Side-chain replacements in a minibinder for a cellobiose-specific PTS IIA component

The starting design is a helical minibinder of 82 residues, modelled with its third and fourth helices against the cellobiose-specific IIA component of a Bacillota phosphotransferase system (PTS).

Target sequence: MDGQSSLEVAMQLIMYGGEAKSCALEAITAAKKQEFNEATEKLSQAQAALLEAHHAQMDMLAREARGEKNEINLFMIHGQDHLMTSIAFVDLAKEIVALYQKIEK

Starting binder: MTDEEAEEGIRLAGSDDPADRTRAAELLLEQTESVEDPEDRFLSVAVGHSLRFAVKTGDPADEERAGEIYKALVRLIRRRAQ

Computed backbone of the complex, before any changes:
Amino acid sequence: MDGQSSLEVAMQLIMYGGEAKSCALEAITAAKKQEFNEATEKLSQAQAALLEAHHAQMDMLAREARGEKNEINLFMIHGQDHLMTSIAFVDLAKEIVALYQKIEK
Amino acid sequence: MTDEEAEEGIRLAGSDDPADRTRAAELLLEQTESVEDPEDRFLSVAVGHSLRFAVKTGDPADEERAGEIYKALVRLIRRRAQ
Repeated sequence: MDGQSSLEVAMQLIMYGGEAKSCALEAITAAKKQEFNEATEKLSQAQAALLEAHHAQMDMLAREARGEKNEINLFMIHGQDHLMTSIAFVDLAKEIVALYQKIEK
Repeated sequence: MTDEEAEEGIRLAGSDDPADRTRAAELLLEQTESVEDPEDRFLSVAVGHSLRFAVKTGDPADEERAGEIYKALVRLIRRRAQ
């Protein structure tokens, strides 16, 4: 049975964080075209990706809490940065979509 | 991070009130620079953000899990700093 490595966790944070940013950008693009149902769907997909990244982060932290040392390296630090910036980006994308909805009136 | 700060964070992380759990996360994040070991400092930051995000989702299972991880890891970091 394979255990999840610190590199695998870091790659999950990077992958899902990147997916969240991509979906958030697509949501903004859709809002610019006044396609607000699509924009809302893309924001939901972005949030789902953030949740996947968060579950991977919690799995790693739970192992650390049990005394199972994980290697903290540049990939893990980069993954954490990716997750934090992706959360902020999605939050801002939600506001941008809401702004486009408001000004369309 | 002082013993008093850690005990307050642990108490708040175990509270039924989501605002208290958010405050626990904020207290830890405010104190990360006082954690001398670089790996423990990184873990403190990760734990604080994890709890804050979990509360934001509003999922009781995620909130409970994140709170338990917070308490366990803060206790472990404190033991290693002795």

Binder helix 3 stretches from the target loop bearing Lys69 and Ile72 to target Asp91, while helix 4 follows the target helix from His55 to Ala65. All structures and rankings come from computational prediction, with nothing measured in an assay. Replacements are always in the binder, and carry forward only when a mutant becomes the current lead.

1. Q: Lys56 forms a salt bridge with target Asp91, and Leu76 grazes target Glu64 and Ala65. What happens with arginine in place of Lys56 and tyrosine in place of Leu76?
A: The mutant ranks worse. Arg56 keeps the bridge but nears target Lys94, which may repel it. Tyr76 finds no steady partner, and binder Glu39 loses its bridge to target Lys69.

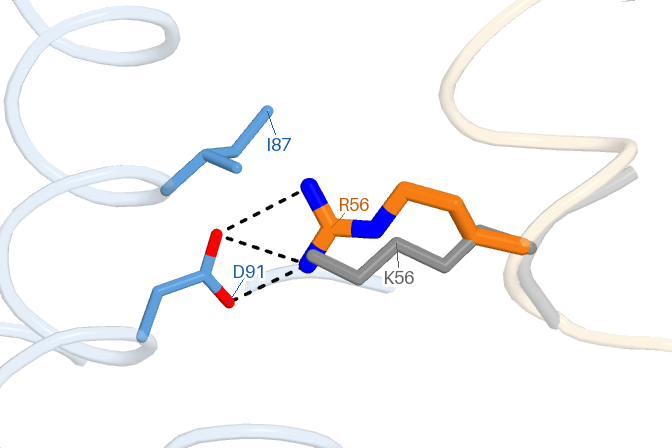
Arginine (orange) in place of Lys56 (gray), with target Ile87 and Asp91 (blue). These views use one predicted model apiece and draw its polar contacts as dashes; the description keeps to bonds found in a majority of the models.

2. Q: Glu39 pairs with target Lys69 and rests on target Ile72; Ala72 skims target Ala65. How do aspartate in place of Glu39 and glutamate in place of Ala72 fare?
A: Predicted binding is about the same. Both positions keep their contacts, so the shorter acid apparently suffices at 39.

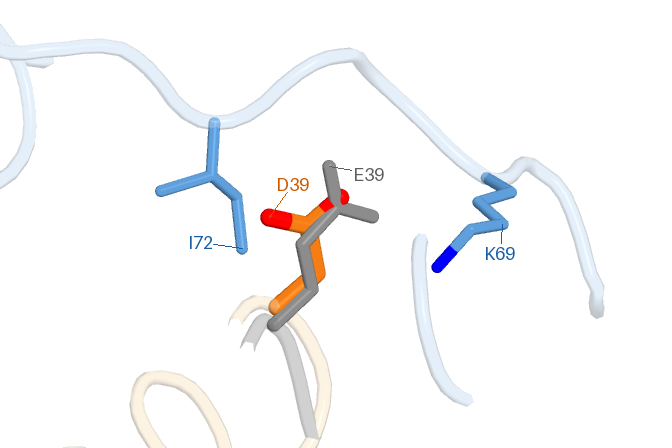
Aspartate in place of Glu39, with target Lys69 and Ile72.

3. Q: Phe42 nestles among target Ile72, Met76, Ile77 and Gln80; Ile69 meets target Met58, Leu61 and Ala62. What follows from serine in place of Phe42 and valine in place of Ile69?
A: Predicted binding is weaker. Val69 keeps its partners, but Ser42 offers only a hydrogen bond to target Gln80, and binder Asp62 loses its bond to target His55. Reduced nonpolar burial may contribute.

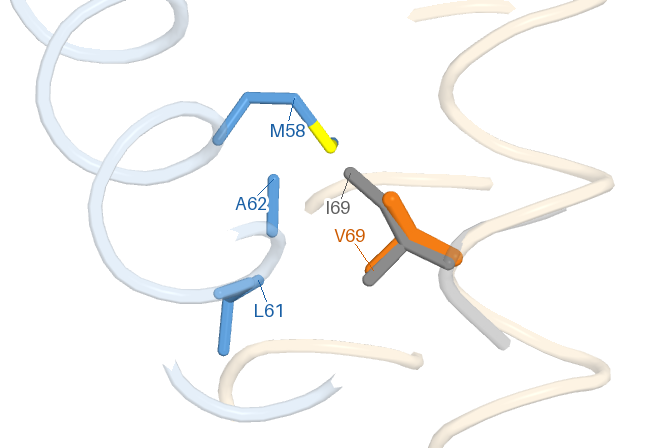
Valine in place of Ile69, with target Met58, Leu61 and Ala62.

4. Q: Phe53 covers target Leu50, Leu51, His54 and Ile87; Leu73 lies against target Leu61, Glu64 and Ala65. What about threonine in place of Phe53 and phenylalanine in place of Leu73?
A: This mutant ranks far worse and cannot be placed reliably. Threonine may leave a hydrophobic patch uncovered, or the new ring may crowd helix 4.

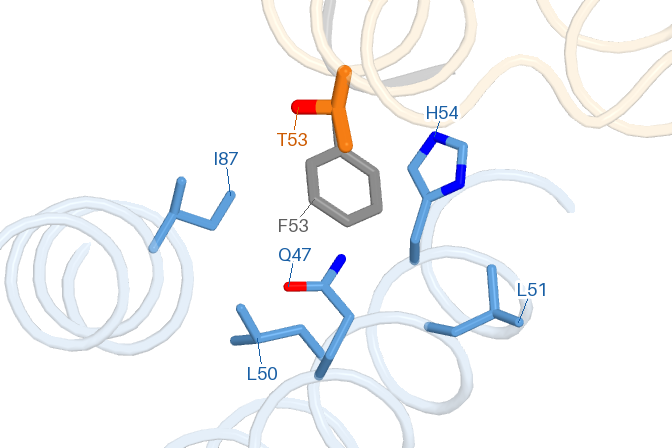
Threonine in place of Phe53, overlaid on the earlier pose, with target Gln47, Leu50, Leu51, His54 and Ile87.

5. Q: Leu43 contacts target Glu64 and Ile72, while Ala72 skims target Ala65. What do valine in place of Leu43 and leucine in place of Ala72 do?
A: They are predicted to weaken binding. Leu72 settles against target Ala65, but the shorter Val43 no longer reaches target Ile72, a loss that may outweigh the gain.

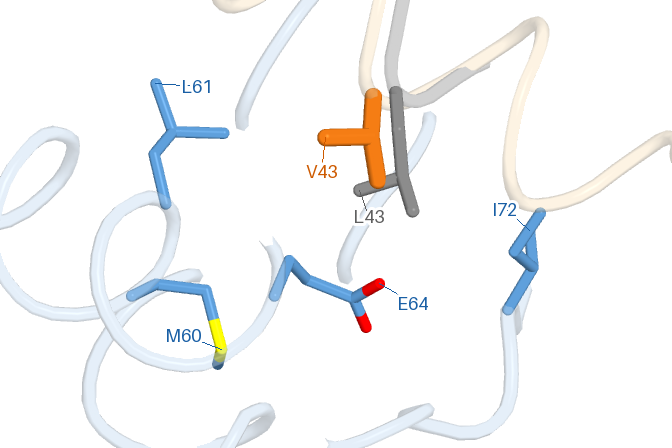
Valine in place of Leu43, with target Met60, Leu61, Glu64 and Ile72.

6. Q: Ile69 sits on target Met58, Leu61 and Ala62, and Arg80 lies near the similarly charged target Lys69. How do serine in place of Ile69 and glutamate in place of Arg80 rank?
A: They rank far worse, with no dependable binding geometry. Losing hydrophobic bulk at 69 plausibly costs more than any relief from repulsion repays.

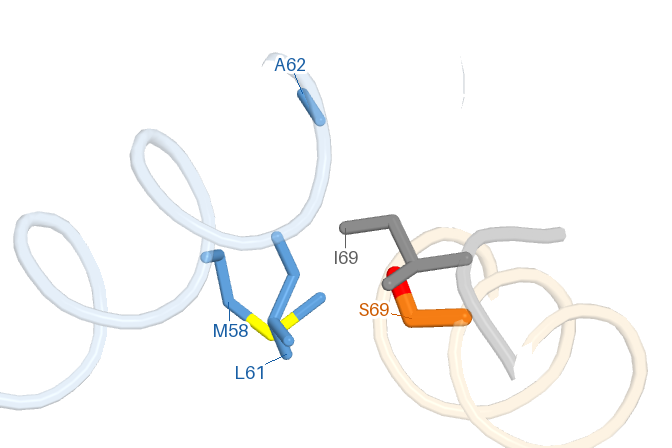
Serine in place of Ile69, with target Met58, Leu61 and Ala62.

7. Q: Lys56 bridges to target Asp91, and Leu73 meets target Leu61, Glu64 and Ala65. What comes of asparagine in place of Lys56 and valine in place of Leu73?
A: The pair is predicted to destabilize the complex. Asn56 loses the bridge and Val73 makes only glancing contact. A new bridge from binder Arg80 to target Glu64 apparently cannot compensate.

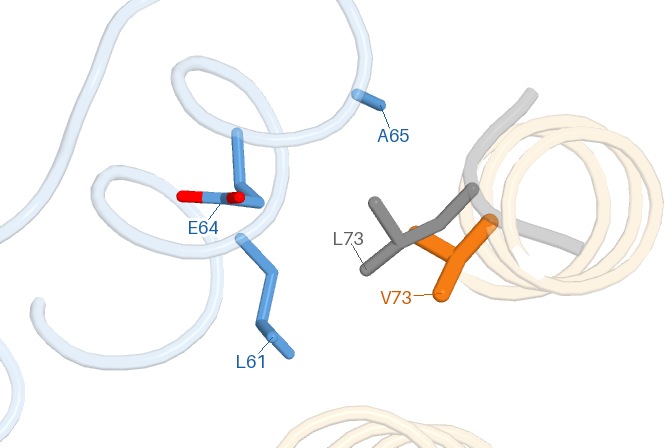
Valine in place of Leu73, with target Leu61, Glu64 and Ala65.

8. Q: Phe42 occupies the patch around target Ile77; Asp62 hydrogen-bonds to target His55 and touches target Met58. What happens with aspartate in place of Phe42 and glutamate in place of Asp62?
A: The ranking hardly moves. Asp42 merely brushes target Gln80, Glu62 both bonds to and leans on target His55, and binder Arg80 pairs with target Glu64. These gains may offset the missing ring.

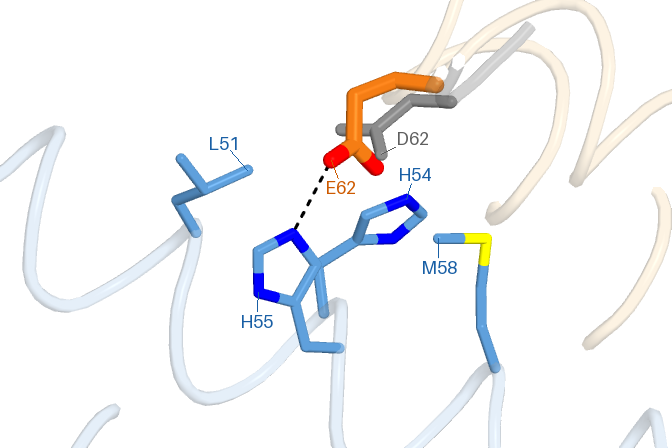
Glutamate in place of Asp62, with target Leu51, His54, His55 and Met58.

9. Q: Ser50 hydrogen-bonds to target His54, and Ala72 skims target Ala65. How do glutamine in place of Ser50 and leucine in place of Ala72 fare?
A: Predicted binding is far weaker, and the binder's placement is uncertain. Leu72 also appears in the milder setback of mutant 5, which suggests that glutamine is too large for position 50.

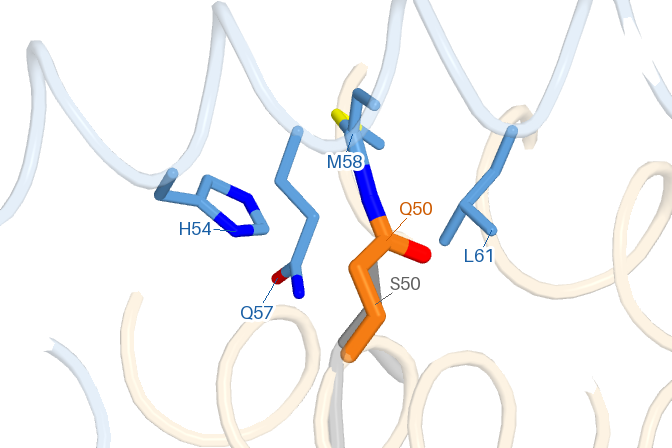
Glutamine in place of Ser50, with target His54, Gln57, Met58 and Leu61.

10. Q: Ser34, on helix 2, has no steady target partner; Arg65 lies on target Met58 and pairs with target Asp59. What about glutamine in place of Ser34 and lysine in place of Arg65?
A: The mutant ranks better and becomes the current lead. Gln34 also lacks a partner, and Lys65 keeps only the salt bridge, so the contacts do not explain the gain.

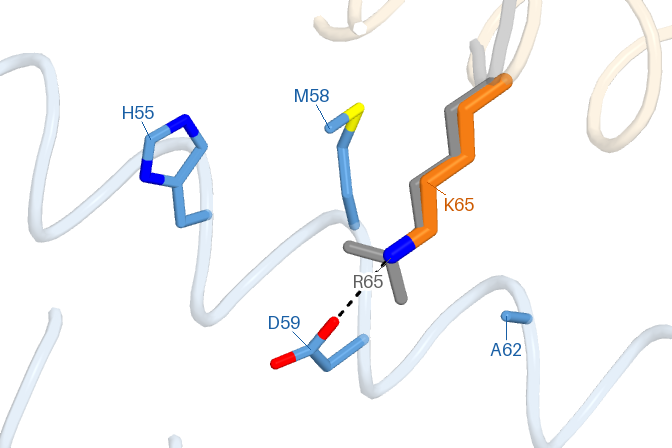
Lysine in place of Arg65, with target His55, Met58, Asp59 and Ala62.

11. Q: Ser50 now lightly touches target His54, Gln57, Met58 and Leu61; Leu73 still meets target Leu61, Glu64 and Ala65. What follows from phenylalanine in place of Ser50 and isoleucine in place of Leu73?
A: They are predicted to destabilize the complex greatly. Ile73 keeps its partners, and Phe50 presses on serine's former neighbors. The ring may wedge the surfaces apart, since binder Leu43, Phe53 and Lys65 lose contacts with target Ile72, Leu51 and Asp59, respectively.

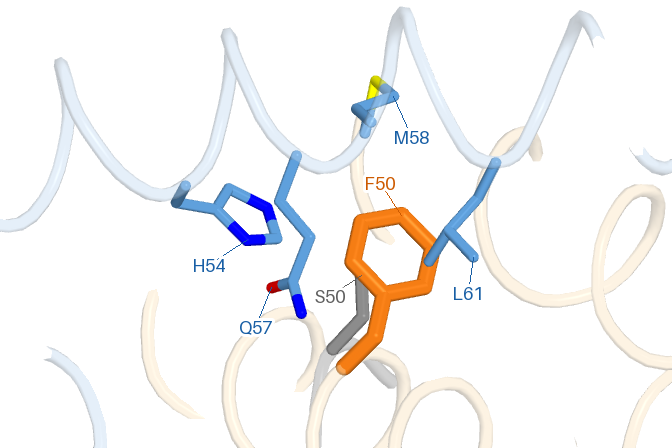
Phenylalanine in place of Ser50, with target His54, Gln57, Met58 and Leu61.

12. Q: Val47 rests on target Leu61, and Lys56 pairs with target Asp91. What do leucine in place of Val47 and methionine in place of Lys56 do?
A: Predicted binding weakens. Each only grazes its partner, and binder Leu73 slips off target Leu61. Uncharged methionine cannot form the salt bridge, probably part of the cost.

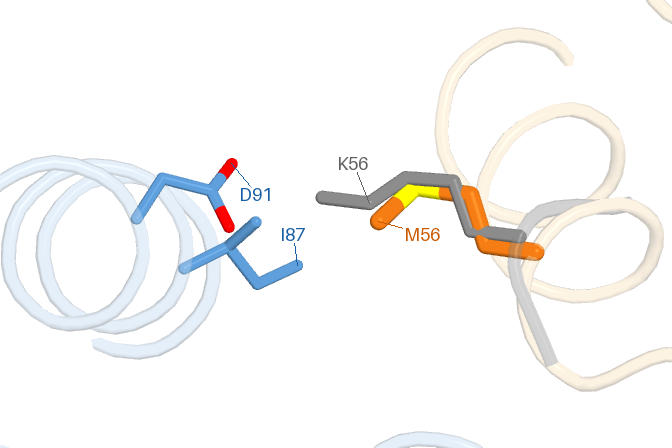
Methionine in place of Lys56, with target Ile87 and Asp91.

13. Q: Ala66 brushes target Met58, and Leu73 spans target Leu61, Glu64 and Ala65. How do leucine in place of Ala66 and valine in place of Leu73 rank?
A: They rank far worse, despite new contacts that include Leu66 against target Met58. Val73 retains only target Ala65, and extra bulk at 66 may disturb how helix 4 sits.

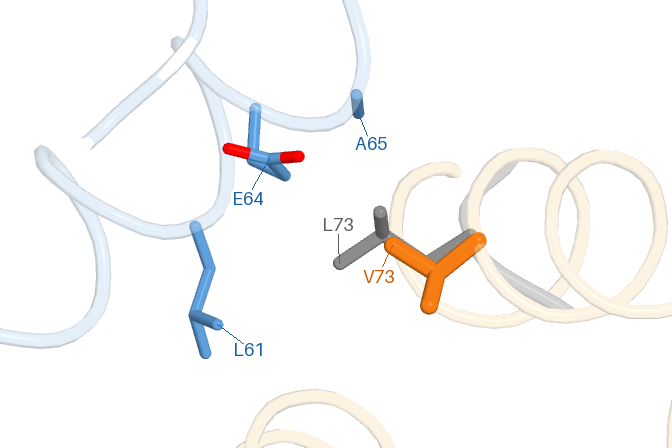
Valine in place of Leu73, with target Leu61, Glu64 and Ala65.

14. Q: Asp62 hydrogen-bonds to target His55, and Lys65 pairs with target Asp59. What comes of asparagine in place of Asp62 and arginine in place of Lys65?
A: Predicted binding is stronger, making this the current lead. Asn62 bonds to target His54, while the restored Arg65 keeps the bridge and regains target Met58. Either replacement could contribute.

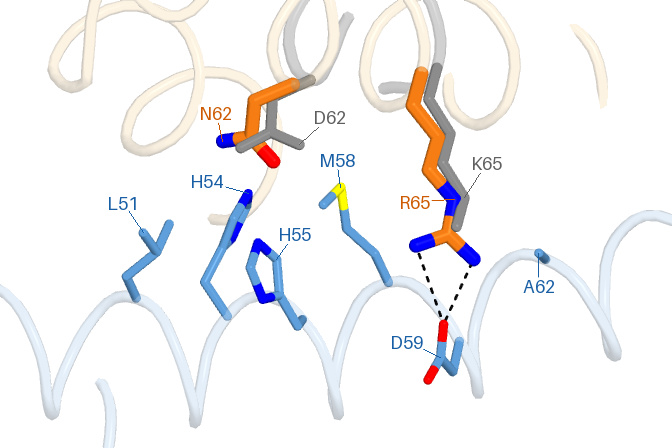
Asparagine in place of Asp62 and arginine in place of Lys65, with target Leu51, His54, His55, Met58, Asp59 and Ala62.

15. Q: Glu39 now contacts just target Ile72, and Val47 rests on target Leu61. What happens with arginine in place of Glu39 and alanine in place of Val47?
A: The pair is predicted to stabilize the complex and gives the new current lead. Arg39 bridges to target Glu64, lies along target Lys69 and Ile72, and hydrogen-bonds to the backbone of target Asn70. Ala47 scarcely reaches target Leu61. Arginine's length and charge plausibly help, though neither replacement is tested alone.

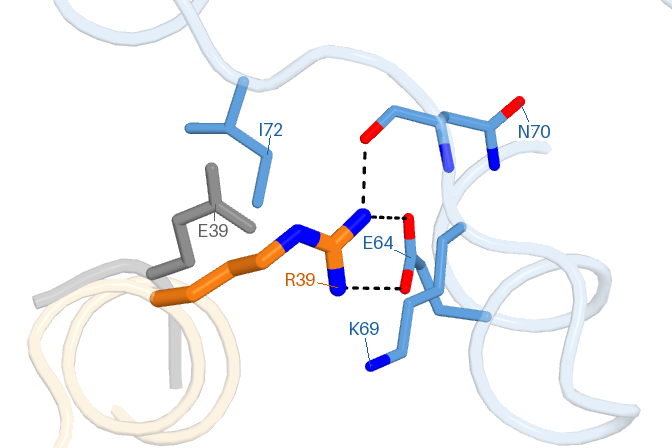
Arginine in place of Glu39, with target Glu64, Lys69, Asn70 and Ile72.

16. Q: Neither Lys71 nor Ile77 of the binder steadily touches the target. What about phenylalanine in place of each?
A: Predicted binding is much weaker. Phe71 stays unengaged and Phe77 meets target Glu64, while binder Arg39, Phe42 and Ala46 each lose a contact. Binder Asp40 also nears the like-charged target Glu64, suggesting an unfavorable shift of helix 3.

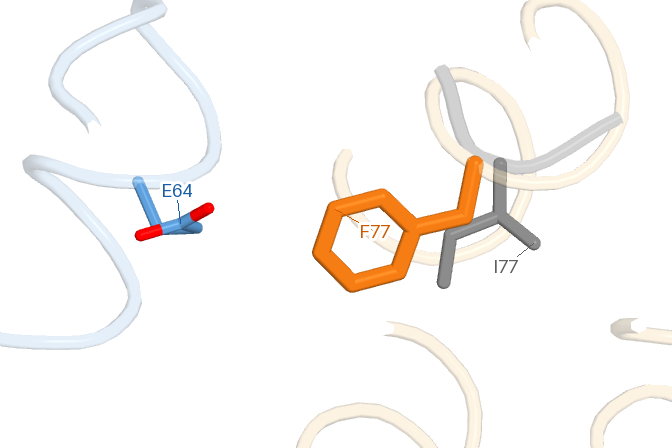
Phenylalanine in place of binder Ile77, with target Glu64.

17. Q: Ser50 grazes target His54, Gln57, Met58 and Leu61; Asn62 bonds to target His54. How do alanine in place of Ser50 and aspartate in place of Asn62 fare?
A: The ranking is essentially unchanged, so the current lead stays. All these contacts persist, suggesting that smallness matters more than the hydroxyl at 50 and that 62 accepts acid or amide.

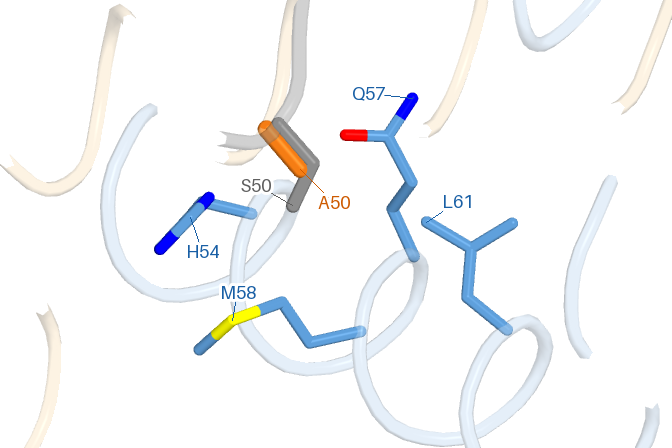
Alanine in place of Ser50, with target His54, Gln57, Met58 and Leu61.

18. Q: Phe42 contacts target Ile72, Met76, Ile77 and Gln80; Leu73 contacts target Leu61, Glu64 and Ala65. What follows from arginine in place of Phe42 and threonine in place of Leu73?
A: They are predicted to weaken binding sharply. Arg42 retains only target Ile72, Thr73 just brushes target Ala65, and binder Asn62 loses its hydrogen bond. Polar side chains probably serve these largely nonpolar patches poorly.

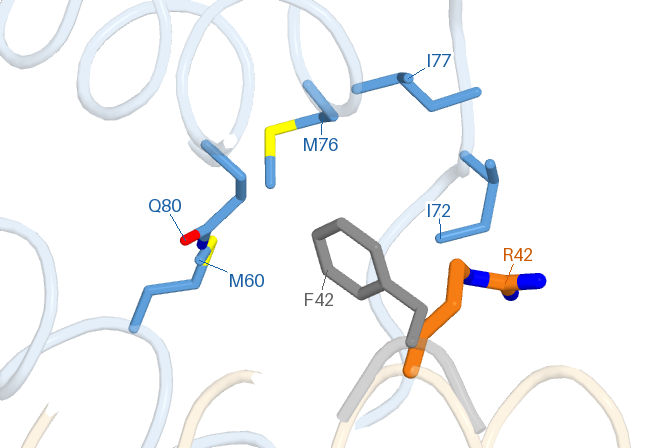
Arginine in place of Phe42, with target Met60, Ile72, Met76, Ile77 and Gln80.

19. Q: Phe42 fills that same patch, and Ala54 lightly touches target His54. What does leucine in place of each do?
A: The mutant ranks far worse, with no trustworthy docked arrangement. Leu54 may crowd target His54, or Leu42 may fit less well than the ring.

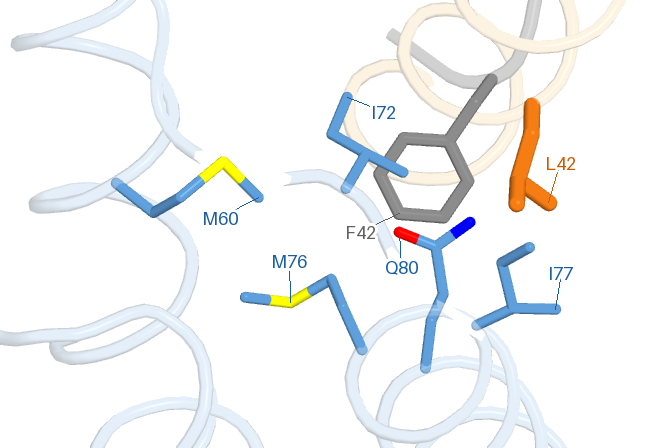
Leucine in place of Phe42, overlaid on the earlier pose, with target Met60, Ile72, Met76, Ile77 and Gln80.

The best design is mutant 15, which ranks far better than the start and has a confidently predicted interface. It carries Gln34, Arg39, Ala47 and Asn62, with position 65 back to arginine.

Final binder: MTDEEAEEGIRLAGSDDPADRTRAAELLLEQTEQVEDPRDRFLSVAAGHSLRFAVKTGDPANEERAGEIYKALVRLIRRRAQ

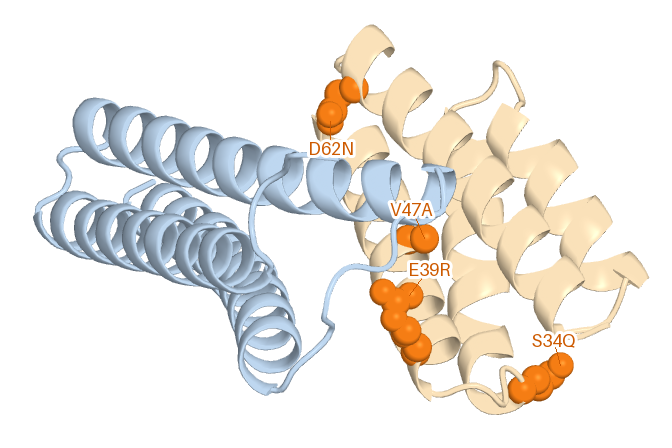
The final complex, with the target pale blue, the binder pale orange and side chains that differ from the start as orange spheres.

The predictions favor a hydrophobic binder face: Phe53 on target Leu50, Leu51 and Ile87; Ala46, Ile69 and Leu73 around target Leu61; and Phe42 and Leu43 by target Ile72. Every mutant replacing Leu73 ranks lower, whereas one of those losing Phe42 holds level. Because replacements come in pairs, individual roles remain inferences.

Around that face, the predictions favor positive side chains at binder positions 39, 56 and 65, opposite target Glu64, Asp91 and Asp59, with lysine preferred at 56. They also favor a hydrogen-bonding residue at 62, near target His54 and His55, and a small one at 50. They argue against shrinking the hydrophobic anchors or making them polar, removing the charge at 56, and adding bulk at binder position 50 or, less certainly, at 54, 66 and 77.